The starting design is a nanobody modelled against a largely helical surface of a DUF86 domain-containing protein from Chloroflexota. Every structure and binding outcome here is computed rather than measured.

Target: MARETHYDLYLDAVDRLNSIIEDIRIKCAKKELDFNSKVPPKTIEVAEMLVATGLPHQINNFASTLETLYGNDIQLNN

Starting nanobody: EVQLVESGGGLVQPGGSLTLSCAASGFPSRYYPLAWYRQAPGKKRELVAYIGVFGSTDYMKSVKGRFTISRDNAKNSVYLQMNSLRAEDTAVYYCAARFFGTDIYYWGQGTLVTVSS

The two are predicted to dock like this:
């Protein structure tokens, strides 16, 4: 079945970004690291602004950026 | 059908506390910013508290430190914990959801909060 266009892409992008942010929060908690010292509060503000635009590609690009910088081990290799 | 249903309003003495609840249905509320507004008699509706999709919050100056907004995405609900209530907090409180790309909101019917001795 064909996916609903813009709205479904938006929902998927928000789900992805949220999952990445939550994974970072969990990894920080496991290492007893302050999430805000590893991910600046402005970064979350940008995420909120991108969601308000409703633009799935911009949300996904930001999600990929966060995943690259924080999601695997780059910021948590301590 | 989209619905936002507020509850928890009532009469409380100054210094008291109330918790307002808002249950959302008919849309996947976790994807949208949620807010509480209030309107006192003879005044325009004003933003009280805001909670973003990723948990960022903001408050009007007069309630900061006294009110706490929170959301429970599993229950499609948003809450307003109101402490140290003052007579000036008397108003009808409305739950709202903002759709992206517009200023169009879904609004609840409101719940009355009266702070009086």
């Amino acid at each position: 079945m064909a996916r609903e266009t813009h709205y479904d892409l938006y929902l998927d992008a928000v789900d992805r970004l949220n999952s990445i942010i939550e994974d970072i929060r969990i990894k920080c908690a496991k290492k007893e690291l302050d999430f805000n010292s590893k991910v600046p509060p402005k970064t979350i503000e940008v995420a909120e602004m991108l969601v308000a635009t409703g633009l799935p590609h911009q949300i996904n690009n930001f999600a990929s950026t966060l995943e690259t910088l924080y999601g695997n081990d780059i910021q948590l290799n301590n | 059908e989209v619905q936002l249903v507020e509850s928890g309003g009532g009469l409380v003495q100054p210094g008291g506390s109330l918790t307002l609840s808002c249950a959302a249905s008919g849309f996947p509320s976790r994807y949208y910013p949620l807010a509480w507004y209030r309107q006192a008699p003879g005044k325009k509706r004003e933003l009280v508290a805001y909670i973003g999709v990723f948990g960022s919050t903001d408050y009007m100056k007069s309630v900061k430190g006294r009110f706490t907004i929170s959301r429970d995405n599993a229950k499609n609900s948003v809450y307003l914990q109101m402490n140290s209530l003052r007579a000036e907090d008397t108003a009808v409180y409305y739950c709202a959801a903002r759709f992206f790309g517009t200023d169009i909101y879904y609004w609840g019917q409101g719940t009355l909060v009266t702070v009086s001795s």

Numbering is sequential along each chain, with no antibody scheme. In the binder's CDR1 loop, Arg30 forms a salt bridge with target Asp15, Tyr31 lies against target Leu11, Val14 and Asp15, and Tyr32 hydrogen-bonds to target Tyr7. In CDR2, Phe54 nestles among target Leu17, Asn18, Ile21, Ala47, Glu48 and Val51, while the backbone of residues 53 to 56 hydrogen-bonds to that glutamate. In CDR3, Phe100 rests on target Tyr10 and Ala52.

Each mutant is made from, and compared with, the best design so far, called the parent sequence. All replacements are in the binder.

## Mutant 1

Q: Is Ser56→Ile likely to reinforce the interaction?

A: No, it is likely left as is. Isoleucine gives up serine's side-chain hydrogen bond to target Glu48, keeps the backbone bond and reaches target Ile44 and Glu45, while binder Phe100 leaves target Ala52. Gains and losses may cancel, and the parent sequence stays.

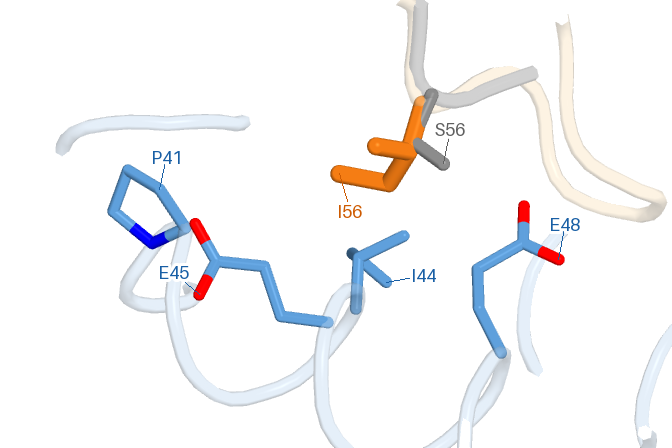
Ser56→Ile near target Ile44, Glu45 and Glu48, with the old side chain gray, the new one orange and target residues blue. Here and below, any dashes link polar atoms that lie close in one sampled model; the description keeps to bonds found in a majority of the models.

## Mutant 2

Q: After Phe100→Trp, does predicted binding go down?

A: No, it stays level. The larger ring still meets target Tyr10 and Ala52 and adds His6 and Gly54. The extra contact brings no evident benefit, so it is not kept.

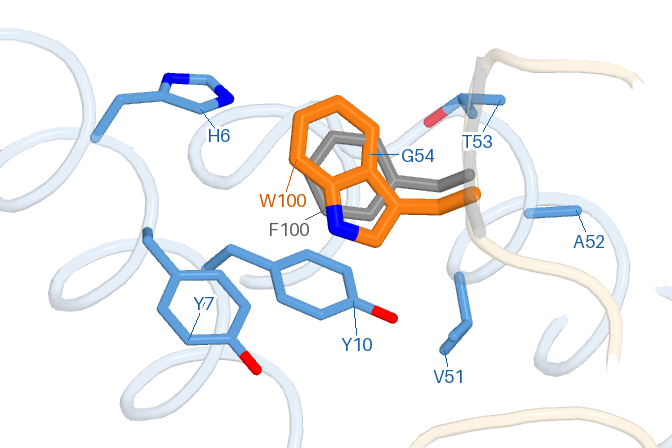
Phe100→Trp beside target His6, Tyr10, Ala52 and Gly54.

## Mutant 3

Q: Does Val53→Arg make a worse binder than the parent sequence?

A: Yes, it is predicted to bind far worse. Valine touches target Val51 and bonds to Glu48 through its backbone. The mutant cannot be placed reliably, but arginine is plausibly too long and polar for this spot, despite the acid nearby.

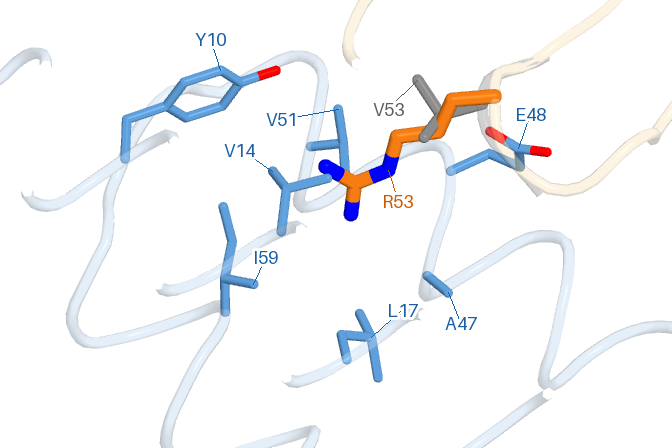
Val53→Arg overlaid on the parent pose, near target Val14, Glu48 and Val51.

## Mutant 4

Q: Is Tyr32→Phe + Phe54→Asn predicted to bind more strongly?

A: No, it appears to bind much more weakly, with no dependable pose. Position 32 sheds a hydroxyl suited to bonding target Tyr7, and position 54 loses the ring lying among target Leu17, Ile21 and Val51. Either loss could be responsible.

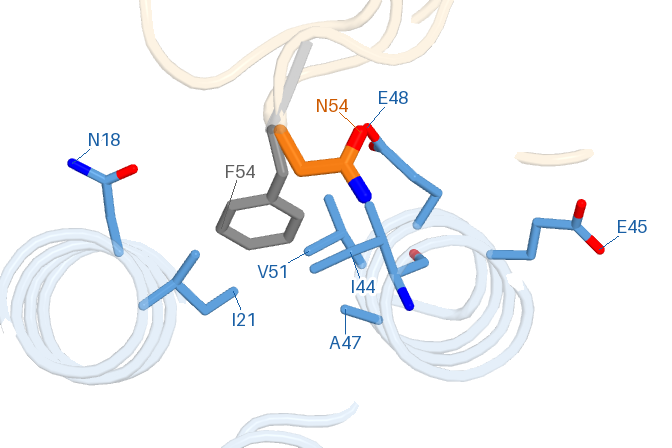
Phe54→Asn overlaid on the parent pose, near target Ile21, Ala47 and Val51.

## Mutant 5

Q: How does Tyr32→Ile + Ser56→Lys compare with the parent sequence?

A: It probably underperforms. The old side chains hydrogen-bond to target Tyr7 and Glu48, respectively. Isoleucine's cannot make such a bond, and although lysine could pair with a glutamate, the pose is too uncertain to tell.

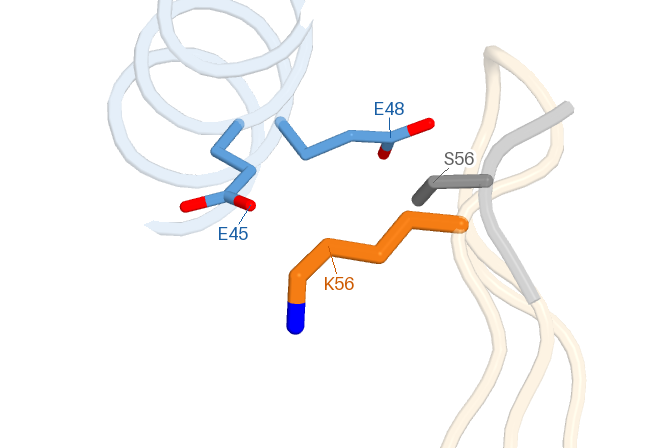
Ser56→Lys beside target Glu45 and Glu48.

## Mutant 6

Q: Is the interaction likely to be reinforced by Gly52→Asn + Phe100→Met?

A: No, it is likely undermined severely, and the new contacts are unresolved. Gly52 only grazes target Glu48, so a side chain there might crowd the loop. Methionine also replaces the ring on target Tyr10 and Ala52 with a flexible chain, and we cannot separate these effects.

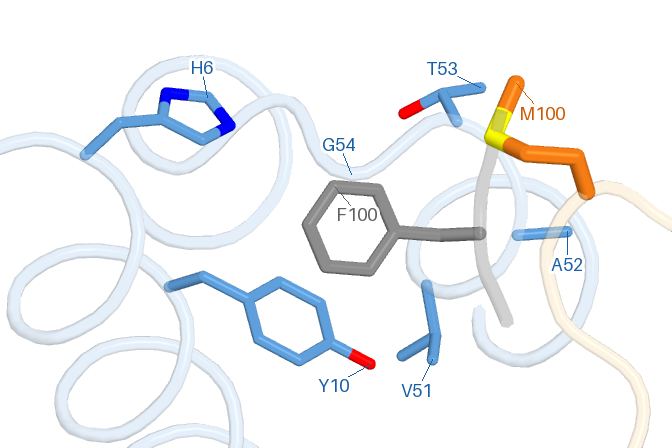
Phe100→Met overlaid on the parent pose, near target Tyr10 and Ala52.

## Mutant 7

Q: Does predicted binding drop after Phe54→Arg + Phe100→Met?

A: Yes, it drops steeply, and no trustworthy arrangement emerges. Both aromatic rings are gone. Putting a charge among target Leu17, Ile21 and Val51 is probably costly, though methionine may contribute too.

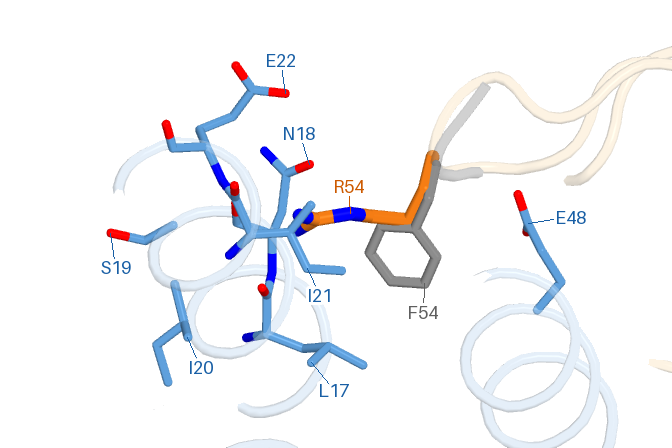
Phe54→Arg overlaid on the parent pose, near target Leu17, Ile21 and Glu48.

## Mutant 8

Q: Is the nanobody a worse binder after Pro28→Ile + Tyr32→Val?

A: Yes, it is expected to bind worse, and its placement is unclear. Pro28 only brushes target Tyr7 but may shape CDR1, while valine cannot reproduce tyrosine's hydrogen bond to that same residue.

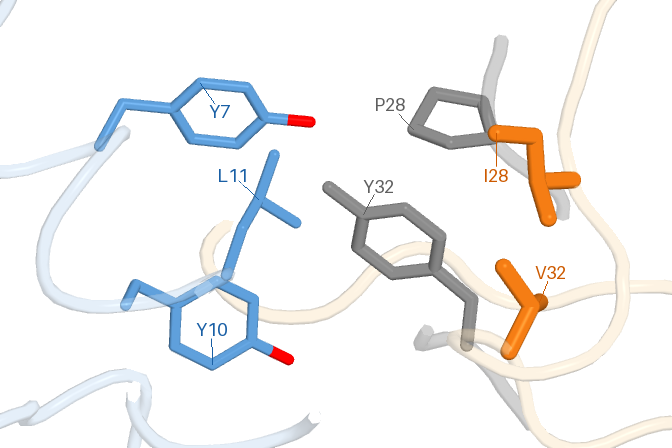
Pro28→Ile + Tyr32→Val near target Tyr7, Tyr10 and Leu11.

## Mutant 9

Q: Is the Phe54→Leu mutant predicted to bind more strongly?

A: No, it appears far weaker and has no reliable pose. This time position 54 changes alone. Leucine is still hydrophobic, which suggests that the patch around target Leu17, Ile21 and Val51 also needs the size and flat shape of phenylalanine.

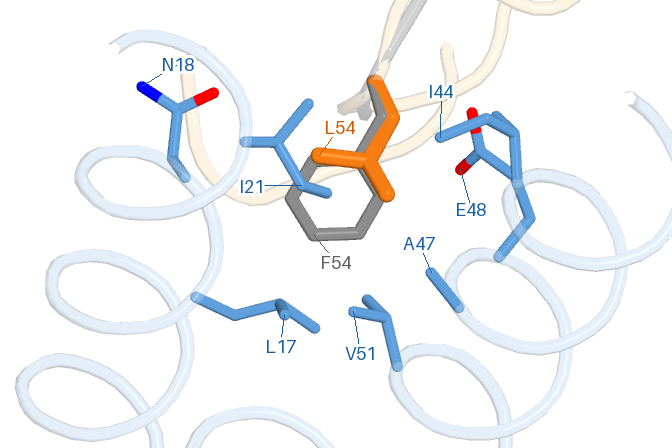
Phe54→Leu overlaid on the parent pose, among target Leu17, Ile21 and Val51.

## Mutant 10

Q: How does Phe100→Pro fare against the parent sequence?

A: It probably outperforms it by a wide margin, and is carried forward. Proline keeps the contact with target Tyr10 but not Ala52, and binder Tyr32 now also leans on target Tyr7. Contacts alone hardly explain the gain; proline may stiffen CDR3 in a favorable shape.

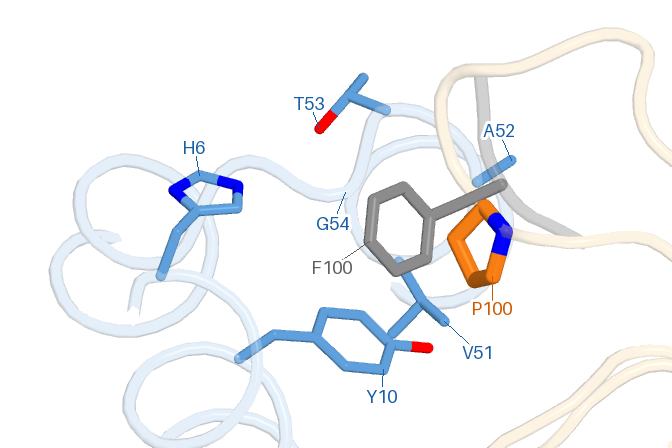
Phe100→Pro beside target Tyr10, Val51 and Ala52.

## Mutant 11

Q: Is Asp58→Glu + Tyr105→Glu likely to reinforce the interaction?

A: No, it likely undermines it. Neither position touches the target steadily, before or after, yet binder Gly101 loses its backbone hydrogen bond to target Ala52. The effect is presumably indirect, through loop shape or added negative charge.

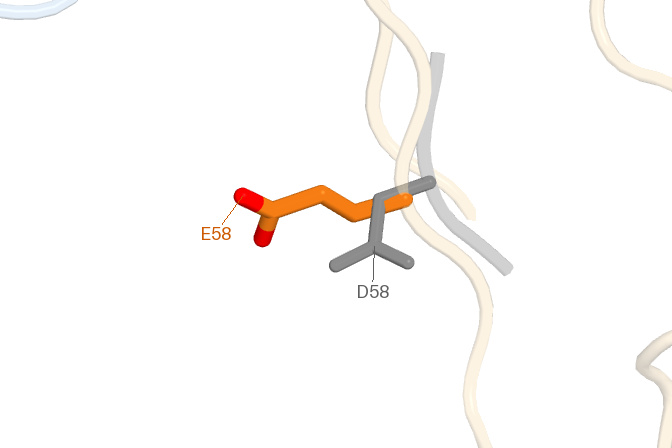
Asp58→Glu, with no target residue close enough to draw.

## Mutant 12

Q: After Gly55→Gln + Gly101→Pro, does predicted binding go down?

A: No, it goes up instead, and both replacements join the parent sequence. Gln55 retains the backbone bond to target Glu48. Pro101, lacking an amide hydrogen, trades glycine's bond to target Ala52 for contact with Tyr10 and Gly54.

Binder Arg98 now bonds to target Ala52's backbone, and binder Phe99 meets target Tyr10. Meanwhile Tyr32 lets go of target Tyr7, and Ser56 loses its side-chain bond to target Glu48. A better-seated CDR3 may outweigh these losses, though neither replacement is tested alone here.

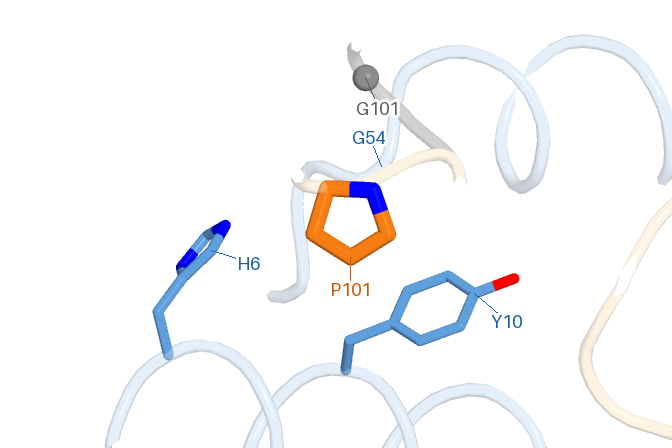
Gly101→Pro near target His6, Tyr10 and Gly54, with the old binder overlaid on the new pose.

## Mutant 13

Q: Does Pro101→Ala leave us with a worse binder?

A: Yes, it is predicted to bind far worse. Alanine touches target Tyr10 but misses Gly54, and binder Phe99 slips off Tyr10, although Tyr32 regains target Tyr7. Proline itself evidently matters, perhaps through both ring contact and rigidity.

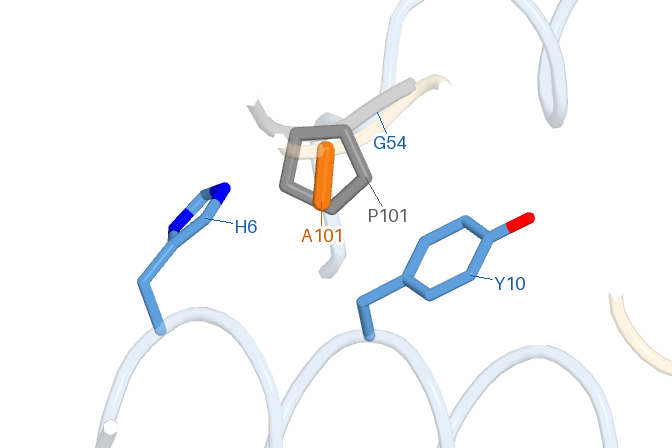
Pro101→Ala beside target His6, Tyr10 and Gly54.

## Mutant 14

Q: Is Phe99→Lys + Pro101→Ile predicted to bind more strongly?

A: No, it appears much weaker, and its position on the target is uncertain. A charge replaces the ring against target Tyr7 and Tyr10, and the proline against target Tyr10 and Gly54 disappears. Packing and loop shape may both suffer.

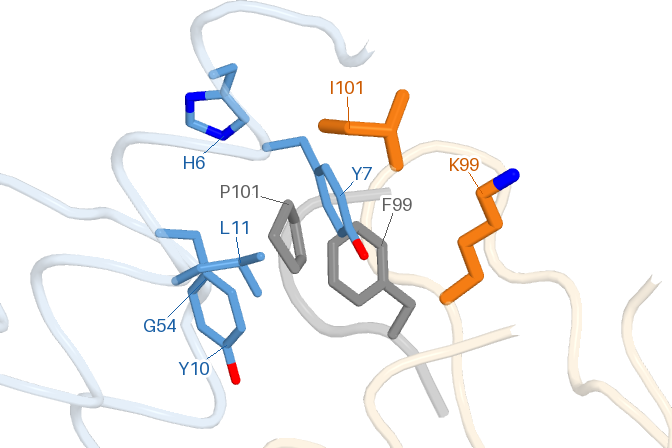
Phe99→Lys + Pro101→Ile overlaid on the parent pose, near target Tyr7, Tyr10 and Gly54.

## Mutant 15

Q: How does the swap Phe99→Pro + Pro100→Phe compare with the parent sequence?

A: It probably underperforms. Position 99 leaves target Tyr7 and Tyr10, while position 100 exchanges target Tyr10 for Val51. CDR2 gains hydrogen bonds to target Glu22 and Arg25, but binder Tyr31 and Arg98 lose theirs to target Tyr10 and Ala52, suggesting that the nanobody shifts.

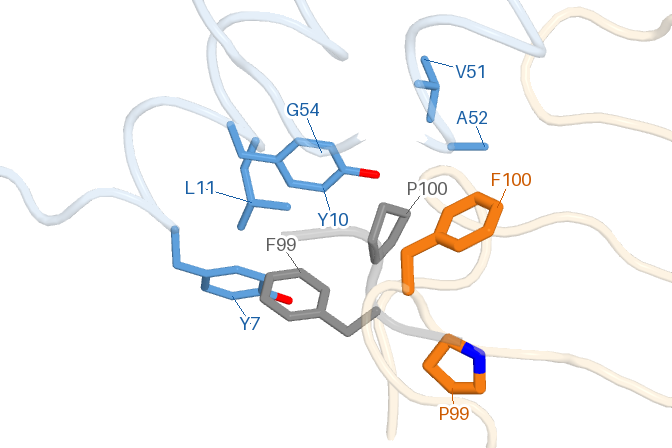
Phe99→Pro + Pro100→Phe near target Tyr7, Tyr10, Val51 and Ala52.

## Mutant 16

Q: Is the interaction likely to be reinforced by Pro101→Arg?

A: No, it is likely undermined badly. Arginine keeps target Gly54 but loses Tyr10. Binder Phe99 leaves both target tyrosines, and Arg98 releases target Ala52. New hydrogen bonds elsewhere do not compensate, again suggesting that proline organizes its neighbors.

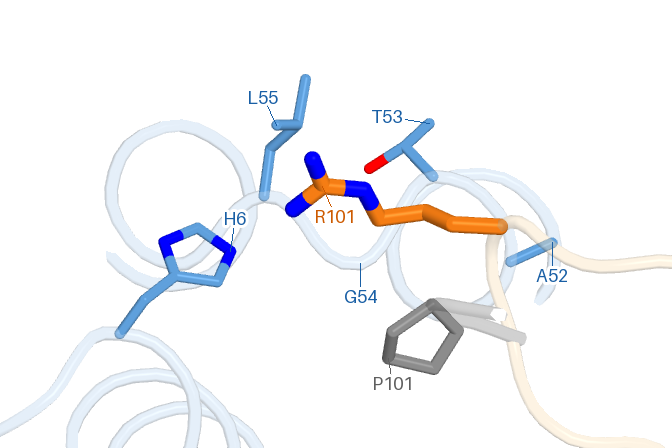
Pro101→Arg near target His6, Ala52 and Gly54, with the old binder overlaid on the new pose.

## Mutant 17

Q: Does predicted binding fall after Arg98→Phe + Phe99→Trp?

A: Yes, it falls. The bond to target Ala52 and the packing against target Tyr7 and Tyr10 vanish, and neither new ring finds a steady partner. Binder Pro100 also leaves Tyr10, so this bulky pair may unseat the loop.

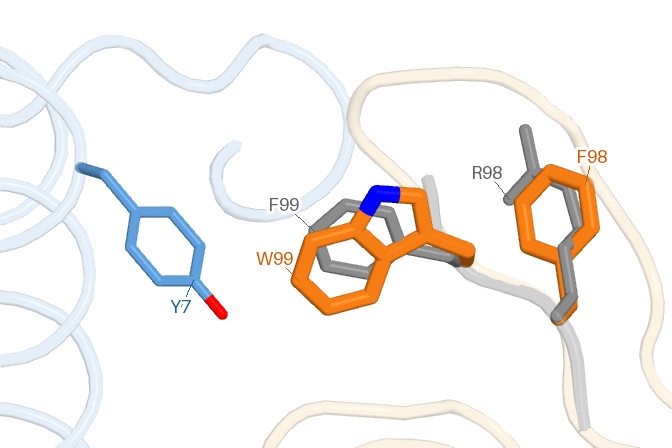
Arg98→Phe + Phe99→Trp near target Tyr7, with the old binder overlaid on the new pose.

## Mutant 18

Q: Is the nanobody a worse binder after Arg98→Lys?

A: Yes, its computed binding is far worse. Lysine keeps the charge but loses the bond to target Ala52's backbone, and binder Phe99 comes away from target Tyr7 and Tyr10. Reaching the target seems to matter more here than being positive.

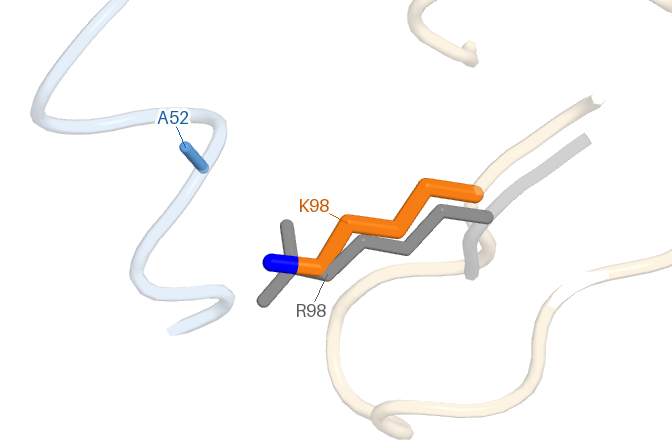
Arg98→Lys near target Ala52.

## Mutant 19

Q: Is Ser56→Trp + Arg98→Trp predicted to bind more strongly?

A: Yes, it appears stronger, and both replacements are kept. Trp56 preserves serine's contacts with target Glu48 and adds Glu45, plausibly covering their carbon stems. Trp98 rests against target Ala52 in place of arginine's hydrogen bond, and binder Pro100 gains target Val51. Broad rings may suit both sites, but neither earns the credit alone.

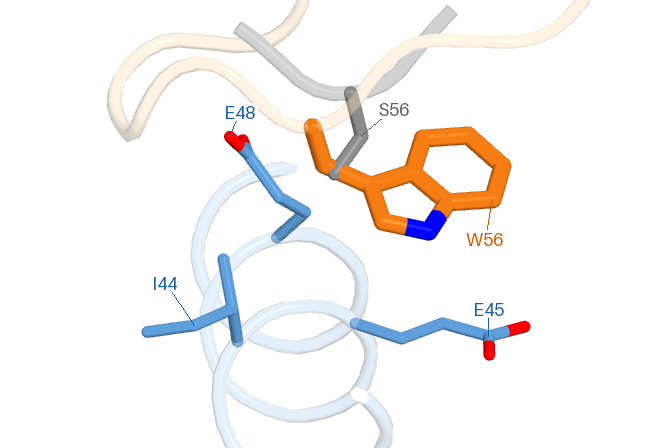
Ser56→Trp beside target Ile44, Glu45 and Glu48.

## What the target asks for

The best design carries Gly55→Gln + Ser56→Trp + Arg98→Trp + Phe100→Pro + Gly101→Pro. It is predicted to bind far better than the start, with a confidently modelled interface.

Final nanobody: EVQLVESGGGLVQPGGSLTLSCAASGFPSRYYPLAWYRQAPGKKRELVAYIGVFQWTDYMKSVKGRFTISRDNAKNSVYLQMNSLRAEDTAVYYCAAWFPPTDIYYWGQGTLVTVSS

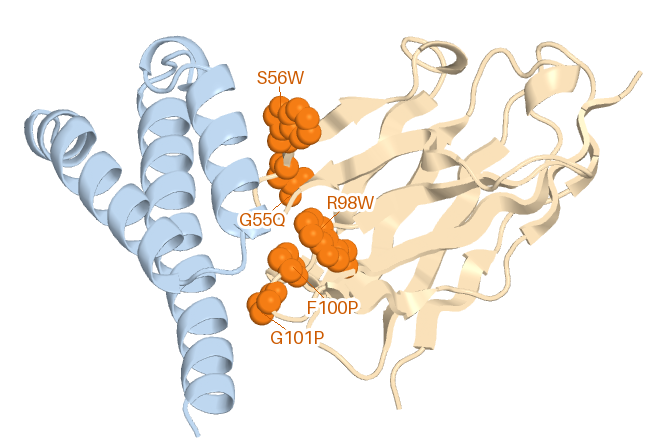
The final complex, with the target pale blue, the binder pale orange and side chains that differ from the start as orange spheres.

In CDR2, the predictions favor Phe54 on the target's hydrophobic patch, compact Val53 beside it, and a backbone that hydrogen-bonds to target Glu48. Position 56 is more permissive and accepts bulky side chains. In CDR1, Arg30 and Tyr31 engage target Asp15, though no mutant tests them.

In CDR3, the predictions favor prolines at 100 and 101 around target Tyr10, Phe99 against target Tyr7, Tyr10 and Leu11, and a side chain at 98 that reaches target Ala52, as arginine or tryptophan does. They disfavor arginine at 53, removing the ring at 54 and replacing the proline at 101. They also warn against trusting chemical resemblance, since leucine at 54 and lysine at 98 both sharply reduce predicted binding.